# Reading an antibody interface, one swap at a time

The target was a putative pterin-4-alpha-carbinolamine dehydratase from Candidatus Pacearchaeota, or possibly one domain of it.

Target sequence: MLSLKEISDEMESLDNWSLESGTAISKVFEFSNFKEAIEFVNKVAEVAEAHSHHPDIVITFNRVRLALTTHDEHGLTKKDFEVAREIDRIK

The site combined a helix running from L4 to S13, the loop from L14 to W17, the strand residues S18 and L19, and a basic patch formed by R85, R89 and K91. The binder was an antibody Fv.

Starting design: VH: QVQLVQSGAEVKKPGASVKVSCKASGYTDTFNYYHWVRQAPGQGLEWMGRINLLLGEIKYAPRLQDRVTMTRDTSTSTVYMELSSLRSEDTAVYYCARNNGGSVMAYWGQGTTVTVSS VL: DVVMTQSPLSLPVTLGQPASISCKSSQSLLNKYGFQVLHWFQQRPGQSPRRLIYKADNRDSGVPDRFSGSGSGTDFTLKISRVEAEDVGVYYCMQSRELPLTFGQGTRLEIK

Predicted complex (target, then binder):
């Protein structure tokens, strides 16, 4: 589990992610339509499977909210940020 | 979704100090860096420093570190920049800007005009 | 300090024509995570700066797709494929690789 300082440093590597209560990071992605949102979710799934680390995914029509935490640690680890960085690389 | 509202314009004499506020409203996360950036009339942008609202961690631009003080109030989601020993060349529009997580300067305030004249 | 050099400093463009702005840094902007931490801002007359592009080539939400960024290392470019009247303003690049954060001098885009 990362310290607040370590979390601050890791957050600087991400694009538009929010810190949730010091234990999770989340980001909302918005698309033109539902099909594009689903296409994005499928790409997120590929990243999650490759890292064996999976976000919570909530789809509301053309919006996708992703949240990452390490449940076993009850907080954030480097793996949460590794996955988030790969998600940010999806075009 | 995030709005940054800055305090109003200021007119100061040389040697005085000015304190500018920047309040975040809407959906906000306190674990973010706020930057202060100034722009003299007809000039470009100069970074003055940053403060993390939650942690209170501060970095100042070396050119200004002897005269600038940044503070915050987490209960009101407000950051402050105070510039002392004002000179005429400190006349500028002072902007606050907020990261979105690690995404630098994603949101900007409306700017605060500070005029230093005798 | 990392020096950011923009060219041209003044860019008169005919409506509907492309525009290209160069930004060069005095050192590489590649960070330890593999990102080019170079960002582009637009300042319309009388307005606050607005971020257009972050990390070299990522367009912000609500920014028209006629804006694109590219480049790596020390050489970066902002392109506008077809200039519109609303694009008038000053464009700044900024690096976030090293403190202090530094901006280019600005490129003033005008319609001729």
């Amino acid at each position: 589990m990362l310290s607040l300082k370590e979390i601050s440093d890791e957050m600087e590597s991400l694009d538009n992610w929010s810190l949730e209560s010091g234990t999770a990071i989340s980001k909302v992605f918005e698309f033109s339509n539902f099909k594009e949102a689903i296409e994005f979710v499928n790409k997120v799934a590929e990243v999650a499977e490759a890292h064996s680390h999976h976000p919570d995914i909530v789809i509301t029509f053309n919006r996708v909210r992703l949240a990452l935490t390490t449940h076993d640690e009850h907080g954030l680890t480097k793996k949460d940020f590794e996955v988030a960085r790969e998600i940010d690389r999806i075009k | 979704q995030v709005q940054l509202v800055q305090s109003g314009a200021e007119v100061k004499k040389p040697g005085a100090s000015v304190k500018v506020s920047c309040k975040a409203s809407g959906y906000t996360d306190t674990f973010n860096y706020y930057h202060w950036v100034r722009q003299a009339p007809g000039q470009g942008l100069e970074w003055m420093g940053r403060i993390n609202l939650l942690l209170g961690e501060i970095k100042y631009a070396p050119r200004l570190q002897d005269r600038v003080t940044m503070t915050r109030d987490t209960s009101t989601s407000t950051v402050y920049m105070e510039l002392s020993s004002l000179r005429s060349e400190d006349t500028a529009v002072y902007y606050c800007a907020r990261n979105n997580g690690g995404s630098v300067m994603a949101y900007w305030g409306q700017g605060t005009t500070v005029t230093v004249s005798s | 300090d990392v020096v950011m050099t923009q060219s041209p400093l003044s860019l008169p463009v005919t409506l509907g024509q492309p525009a290209s702005i160069s930004c060069k840094s005095s050192q590489s902007l590649l960070n330890k995570y593999g990102f080019q931490v170079l960002h582009w801002f637009q300042q319309r007359p009388g307005q606050s700066p607005r971020r257009l592009i972050y990390k070299a080539d990522n367009r912000d939400s609500g920014v028209p797709d006629r804006f694109s960024g590219s480049g790596s290392g020390t050489d970066f470019t902002l392109k506008i494929s077809r200039v519109e009247a609303e694009d008038v303003g000053v464009y700044y690049c900024m690096q976030s690789r090293e403190l202090p954060l530094t901006f280019g001098q600005g490129t003033r885009l005008e319609i001729k």

Binder residues carry H: for the heavy chain or L: for the light chain, and target residues have no prefix. Numbering is sequential along each chain. Every structure and binding outcome here came from prediction, and none was measured.

## 1. Mutant L:V37->L

L:V37, in CDR-L1, had no steady contact with the target. In this binder, lengthening it to leucine reduced predicted binding, and the starting design was kept. The mutant could not be placed reliably on the target, so contacts did not explain the loss.

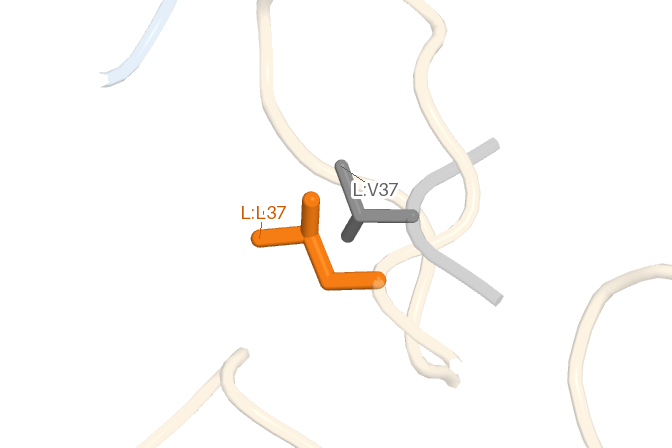
L:V37->L, with the old side chain in gray and the new one in orange; target residues, blue in the close-ups, are too distant to appear here. In every panel, a dashed line is a polar contact in that particular model; a bond that most other predictions lack is treated as absent in the text.

## 2. Mutant H:G101->E

H:G101, in CDR-H3, only grazed the target's M11 and W17. The model said that glutamate here greatly weakened the interface. No dependable binding mode emerged, but a charged side chain probably had little room beside these largely nonpolar residues.

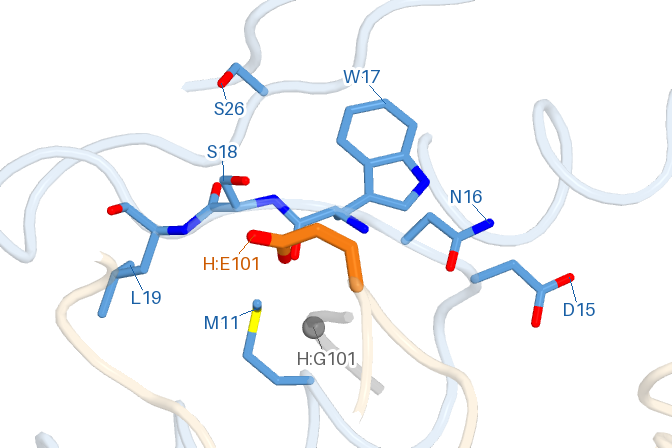
H:G101->E laid onto the earlier design's pose, with target M11, D15 through L19, and S26.

## 3. Mutant H:N100->G

H:N100, also in CDR-H3, lay against target N16 and hydrogen-bonded to it, both between backbones and through the side chain. The predicted interaction suffered when it became glycine, and the mutant's position was uncertain. Glycine can still make backbone bonds, so the likely costs were the missing side-chain contact and a floppier loop.

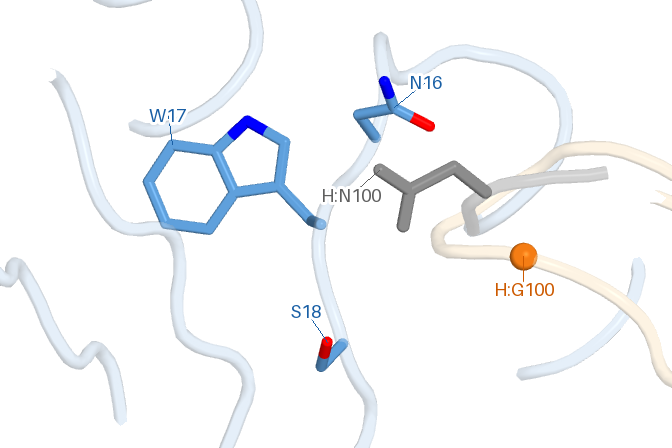
H:N100->G beside target N16, W17 and S18.

## 4. Mutant L:Y33->H

L:Y33, in CDR-L1, rested against target S13 and R85 and made a backbone hydrogen bond to R89. When it came to histidine here, predicted binding got worse. The new contacts could not be read with confidence, though the smaller, more polar ring may have covered S13 and R85 less well.

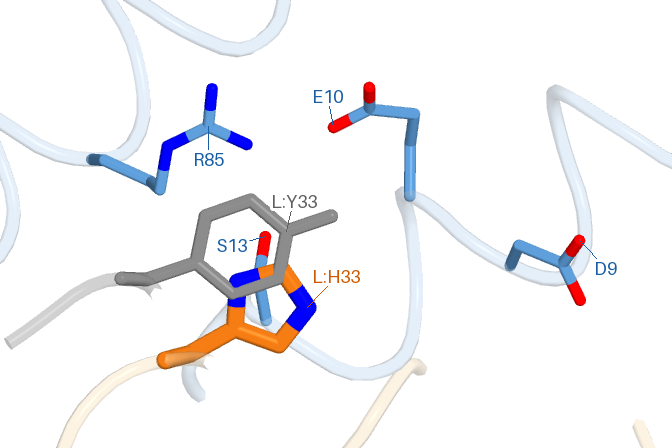
L:Y33->H with target D9, E10, S13 and R85.

## 5. Mutant H:G102->P

H:G102, in CDR-H3, hydrogen-bonded through its backbone to the backbones of target M11 and L14. Proline at this position sent predicted binding far below that of the best design so far, and left no convincing complex. Proline lacks an amide hydrogen and restricts backbone angles, so it probably disrupted the close approach that glycine allowed.

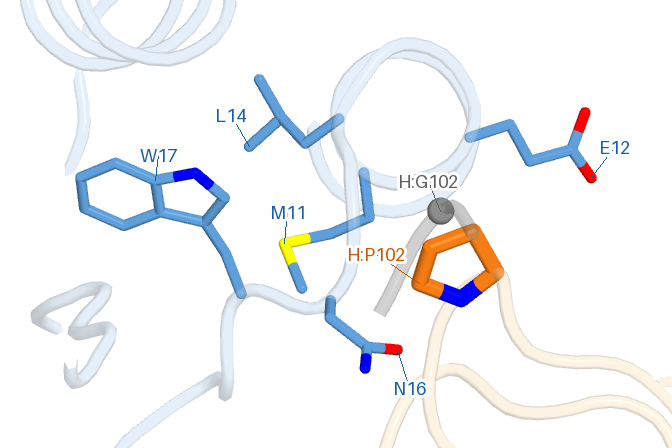
H:G102->P among target M11, E12, L14, N16 and W17.

## 6. Mutant H:G101->I

This swap put a branched, nonpolar side chain on the glycine that brushed target M11 and W17. In this binder, it lowered predicted binding, with no trustworthy placement on the target. The loss was milder than with glutamate, suggesting that bulk itself was unwelcome and that charge added to the cost.

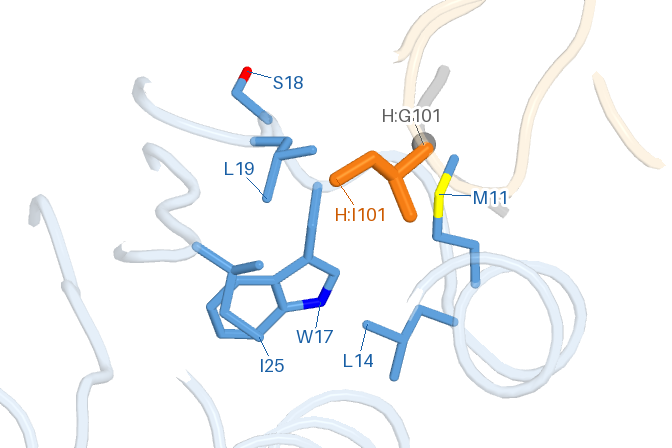
H:G101->I with target M11, L14, W17, S18, L19 and I25.

## 7. Mutant H:G102->F

Phenylalanine replaced the glycine bonded to the main chain of target M11 and L14. According to the model, it weakened the interface severely, and the bound arrangement was unresolved. Unlike proline, phenylalanine keeps its amide hydrogen, so the shared problem was more likely space or backbone shape.

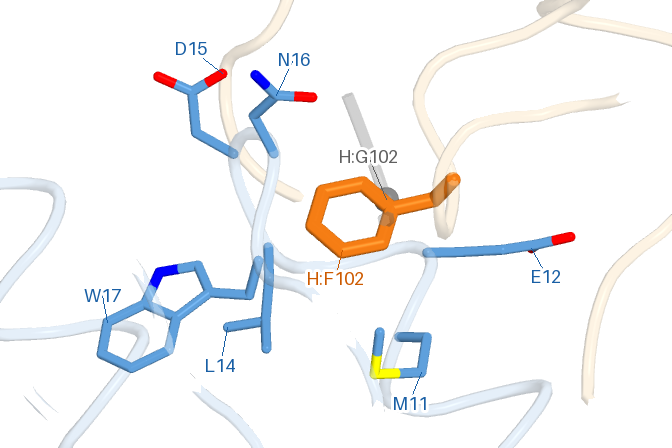
H:G102->F near target M11, E12 and L14 through W17.

## 8. Mutant L:N31->D

L:N31, in CDR-L1, made no lasting contact with the target. The predicted interaction benefited from aspartate here, and this mutant became the best design so far.

L:D31 made no lasting contact either, so direct contacts did not explain the gain. Its loop faced target R85 and R89, and a negative charge may have helped at a distance or steadied the loop.

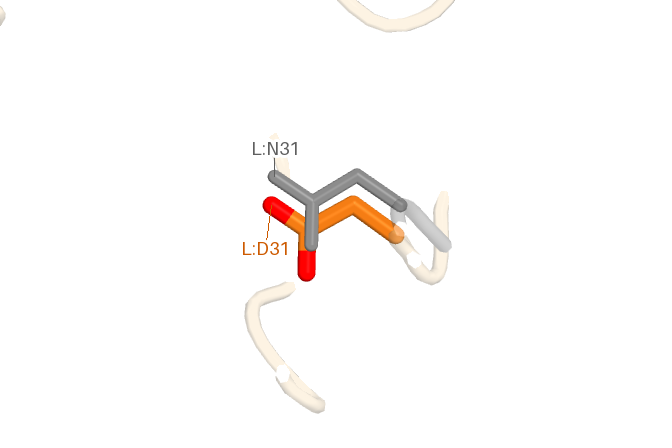
L:N31->D, with no target residue near enough to draw.

## 9. Mutant H:S103->N

H:S103, in CDR-H3, shared a backbone hydrogen bond with target L14 and sat against D15. With asparagine there, modelled binding got worse. The mutant had no reliable docking position; the larger amide may have fitted poorly where serine tucked against the target loop.

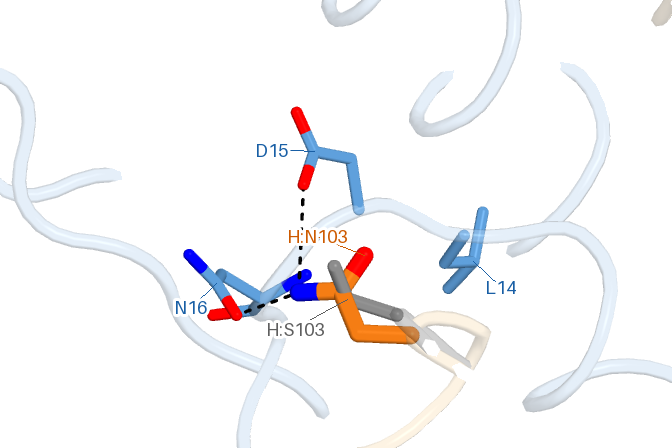
H:S103->N beside target L14, D15 and N16.

## 10. Mutant H:N32->V

H:N32, in CDR-H1, had no consistent partner on the target. Valine left predicted binding about level with the best design so far and was not carried forward. It found no partner either, which probably explained the tolerance. Elsewhere, L:F35 gained contact with target S13, to no evident benefit.

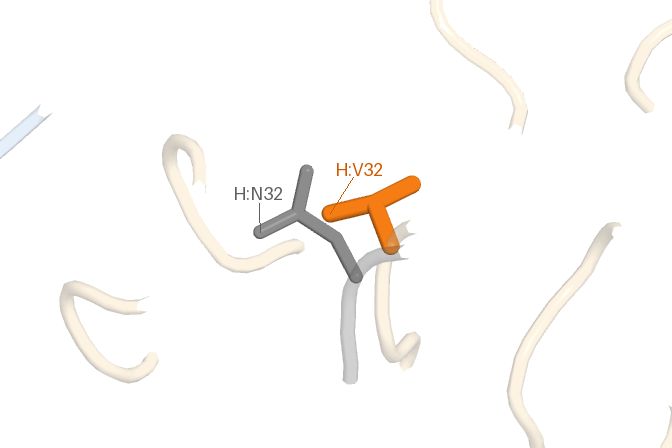
H:N32->V, with no target residue within drawing range.

## 11. Mutant H:F31->L

H:F31, in CDR-H1, pressed into a mostly hydrophobic target patch of L4, I7, S8, M11 and L19. The model said that leucine greatly strengthened the interface, and the swap joined L:N31->D in the best design so far.

H:L31 touched only S8 and L19, while H:L55 gained contact with target K5. A smaller hydrophobic residue may have let the neighboring loops settle better against the helix. Touching more residues had evidently not made phenylalanine the better fit.

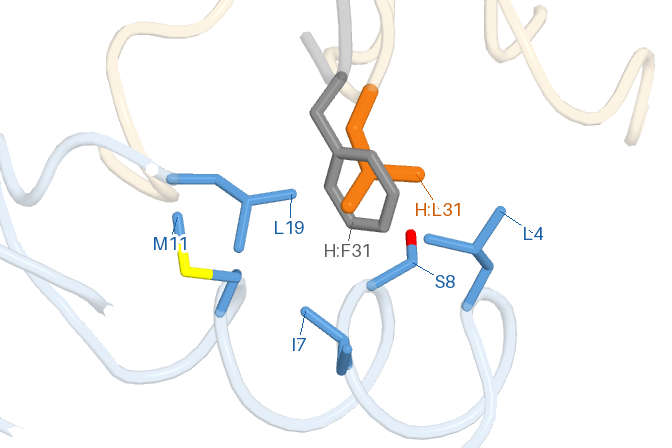
H:F31->L against target L4, I7, S8, M11 and L19.

## 12. Mutant H:G102->E

In the updated design, H:G102 only skimmed target M11, E12 and L14. The predicted interaction suffered badly with glutamate in its place, and no credible complex was found. Proline, phenylalanine and glutamate differ widely in chemistry, so their common failure pointed to a need for glycine's small size or flexibility, even when its contacts looked faint.

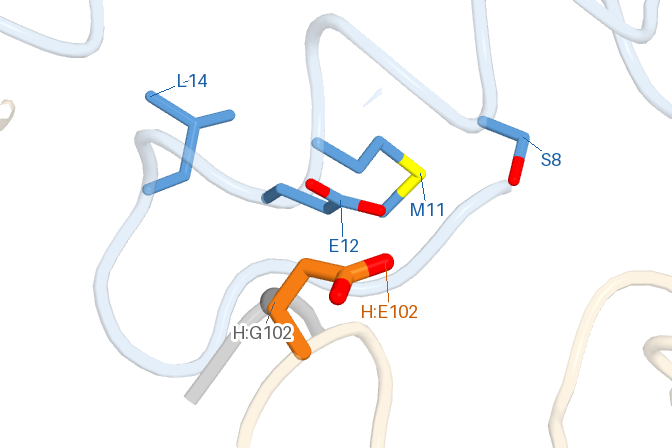
H:G102->E with target S8, M11, E12 and L14.

## 13. Mutant H:L31->I

The recently introduced H:L31 lay against target S8 and L19. When it came to its isomer isoleucine, predicted binding got better, making this the best design so far.

H:I31 kept those contacts and added target I7, while H:L54 came to rest on target L4. Size and hydrophobicity had hardly changed, so branching closer to the backbone probably matched the patch better.

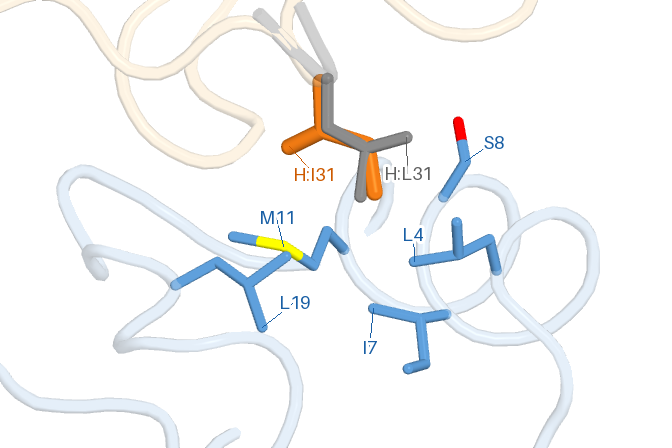
H:L31->I facing target L4, I7, S8, M11 and L19.

## 14. Mutant H:Y33->Q

H:Y33, in CDR-H1, leaned on target E12. Glutamine here put predicted binding far below that of the best design so far.

H:Q33 hydrogen-bonded to E12, but the salt bridge from H:R50 to E12 disappeared. CDR-H3 also rearranged its contacts: H:G101 lost its backbone bond to target N16, while H:N100 and H:S103 gained contacts with N16 and H:G102 bonded to M11. The ring may have held E12 in place for the salt bridge, a role the new hydrogen bond apparently could not fill.

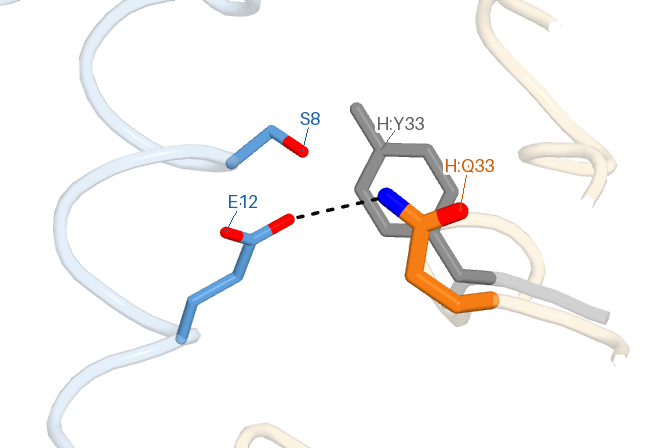
H:Y33->Q beside target S8 and E12.

## 15. Mutant H:S103->M

By now H:S103 hydrogen-bonded to target D15 as well as resting against it and bonding to the backbone of L14. In this binder, methionine reduced predicted binding.

H:M103 still touched D15 but made neither hydrogen bond. H:G102 gained backbone bonds to target E12 and L14, and H:N100 gained packing against N16. However, the H:G101 bond to N16 vanished, as did the packing of H:L54 against L4 and L:K55 against D15. Together with the asparagine result, this suggested a snug spot suited to a small hydroxyl side chain.

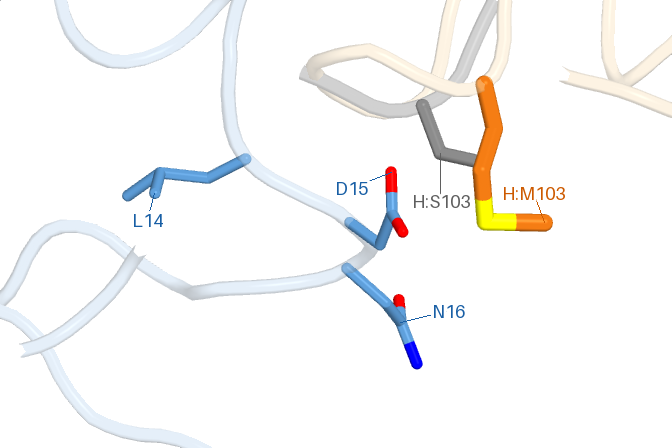
H:S103->M with target L14, D15 and N16.

## 16. Mutant L:Y33->R

L:Y33 still lay against target S13 and R85, with its backbone bond to R89. The model said that arginine weakened the interface sharply, and it offered no secure placement. As with histidine, losing tyrosine's broad ring probably hurt, and a positive charge near R85 and R89 may have added repulsion.

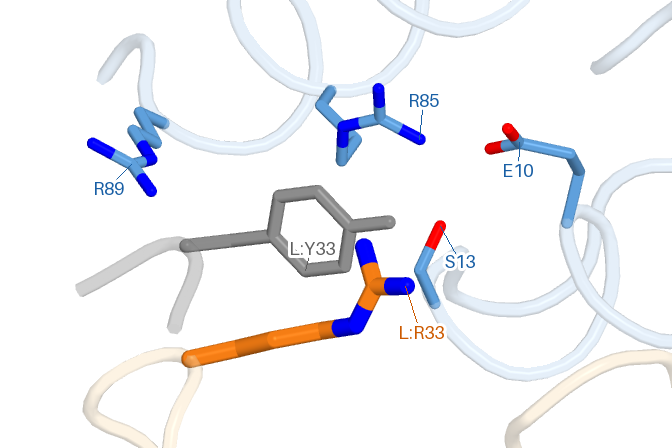
L:Y33->R near target E10, S13, R85 and R89.

## 17. Mutant L:Y54->A

L:Y54, a framework residue, sat against target D15. The predicted interaction suffered heavily when it was cut back to alanine.

L:A54 scarcely reached D15, and the neighboring L:K55 lost both its packing and its salt bridge with that residue. A new contact between H:S103 and target N16 did not compensate. The tyrosine likely supported the charge pair and partly shielded it from water.

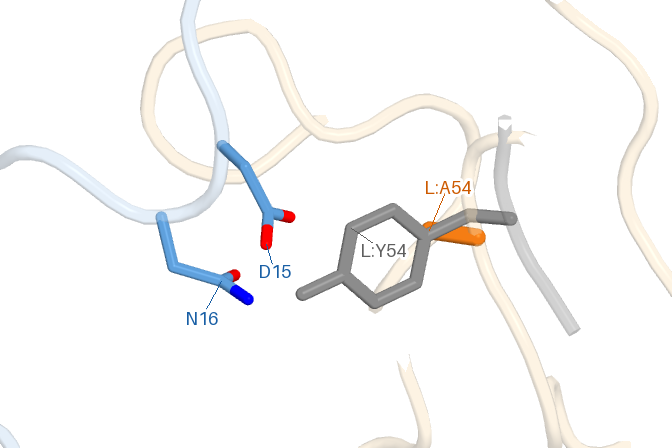
L:Y54->A beside target D15 and N16.

## 18. Mutant H:L55->R

H:L55, in CDR-H2, made contact with target L4 and K5. Arginine here drove predicted binding far down relative to the best design so far. The complex was too uncertain to assign new contacts, but the swap plausibly spoiled nonpolar packing against L4 and put a like charge beside K5.

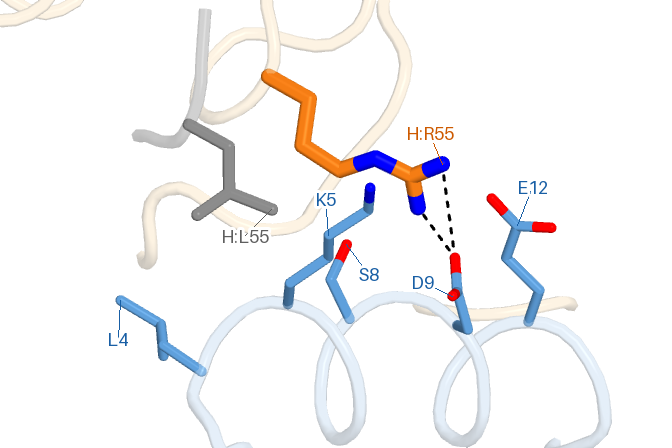
H:L55->R with target L4, K5, S8, D9 and E12.

## The final design

The best design overall was mutant 13, which carried L:N31->D and H:F31->I, the latter reached by way of leucine. Its predicted binding was far better than that of the starting design, and its interface was modelled with confidence.

Final design: VH: QVQLVQSGAEVKKPGASVKVSCKASGYTDTINYYHWVRQAPGQGLEWMGRINLLLGEIKYAPRLQDRVTMTRDTSTSTVYMELSSLRSEDTAVYYCARNNGGSVMAYWGQGTTVTVSS VL: DVVMTQSPLSLPVTLGQPASISCKSSQSLLDKYGFQVLHWFQQRPGQSPRRLIYKADNRDSGVPDRFSGSGSGTDFTLKISRVEAEDVGVYYCMQSRELPLTFGQGTRLEIK

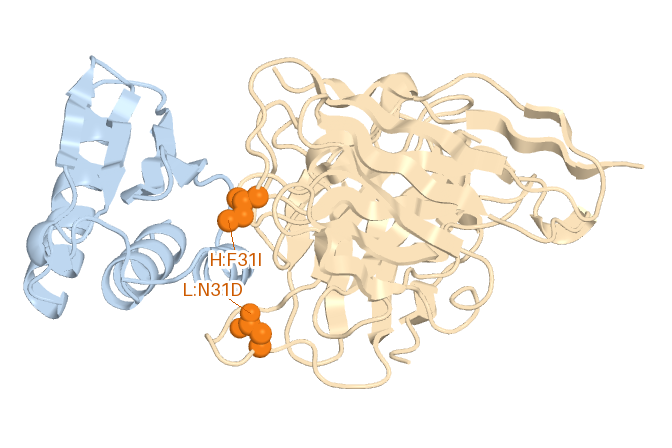
The whole final complex, with the target in pale blue, the binder in pale orange, and the changed side chains H:I31 and L:D31 as orange spheres.

## What this target wants from a binder

On the hydrophobic patch, the predictions favored medium-sized aliphatic side chains. At H:31, isoleucine against target I7, S8 and L19 did better than leucine, which did much better than phenylalanine. H:L54 and H:L55 covered target L4, and arginine at H:55 was strongly disfavored.

Along the target loop from L14 to N16, they favored a compact CDR-H3 able to pair backbone with backbone: asparagine at H:100, glycine at H:101 and H:102, and serine at H:103. Added bulk at the last three positions was consistently costly, as was removing the side chain at H:100.

At the target's acidic residues, they favored a salt bridge with a tyrosine alongside: H:R50 with H:Y33 at E12, and L:K55 with L:Y54 at D15. The basic patch was met by L:Y33 and L:F35 at R85 and R89, and by L:D57 and L:N58 at K91, although only L:Y33 among these was varied. Aspartate at L:31 helped without a steady contact.

Overall, the predictions favored refining hydrophobic shape while avoiding a crowded CDR-H3, the loss of interface tyrosines, and new positive charge beside the target's K5, R85 or R89.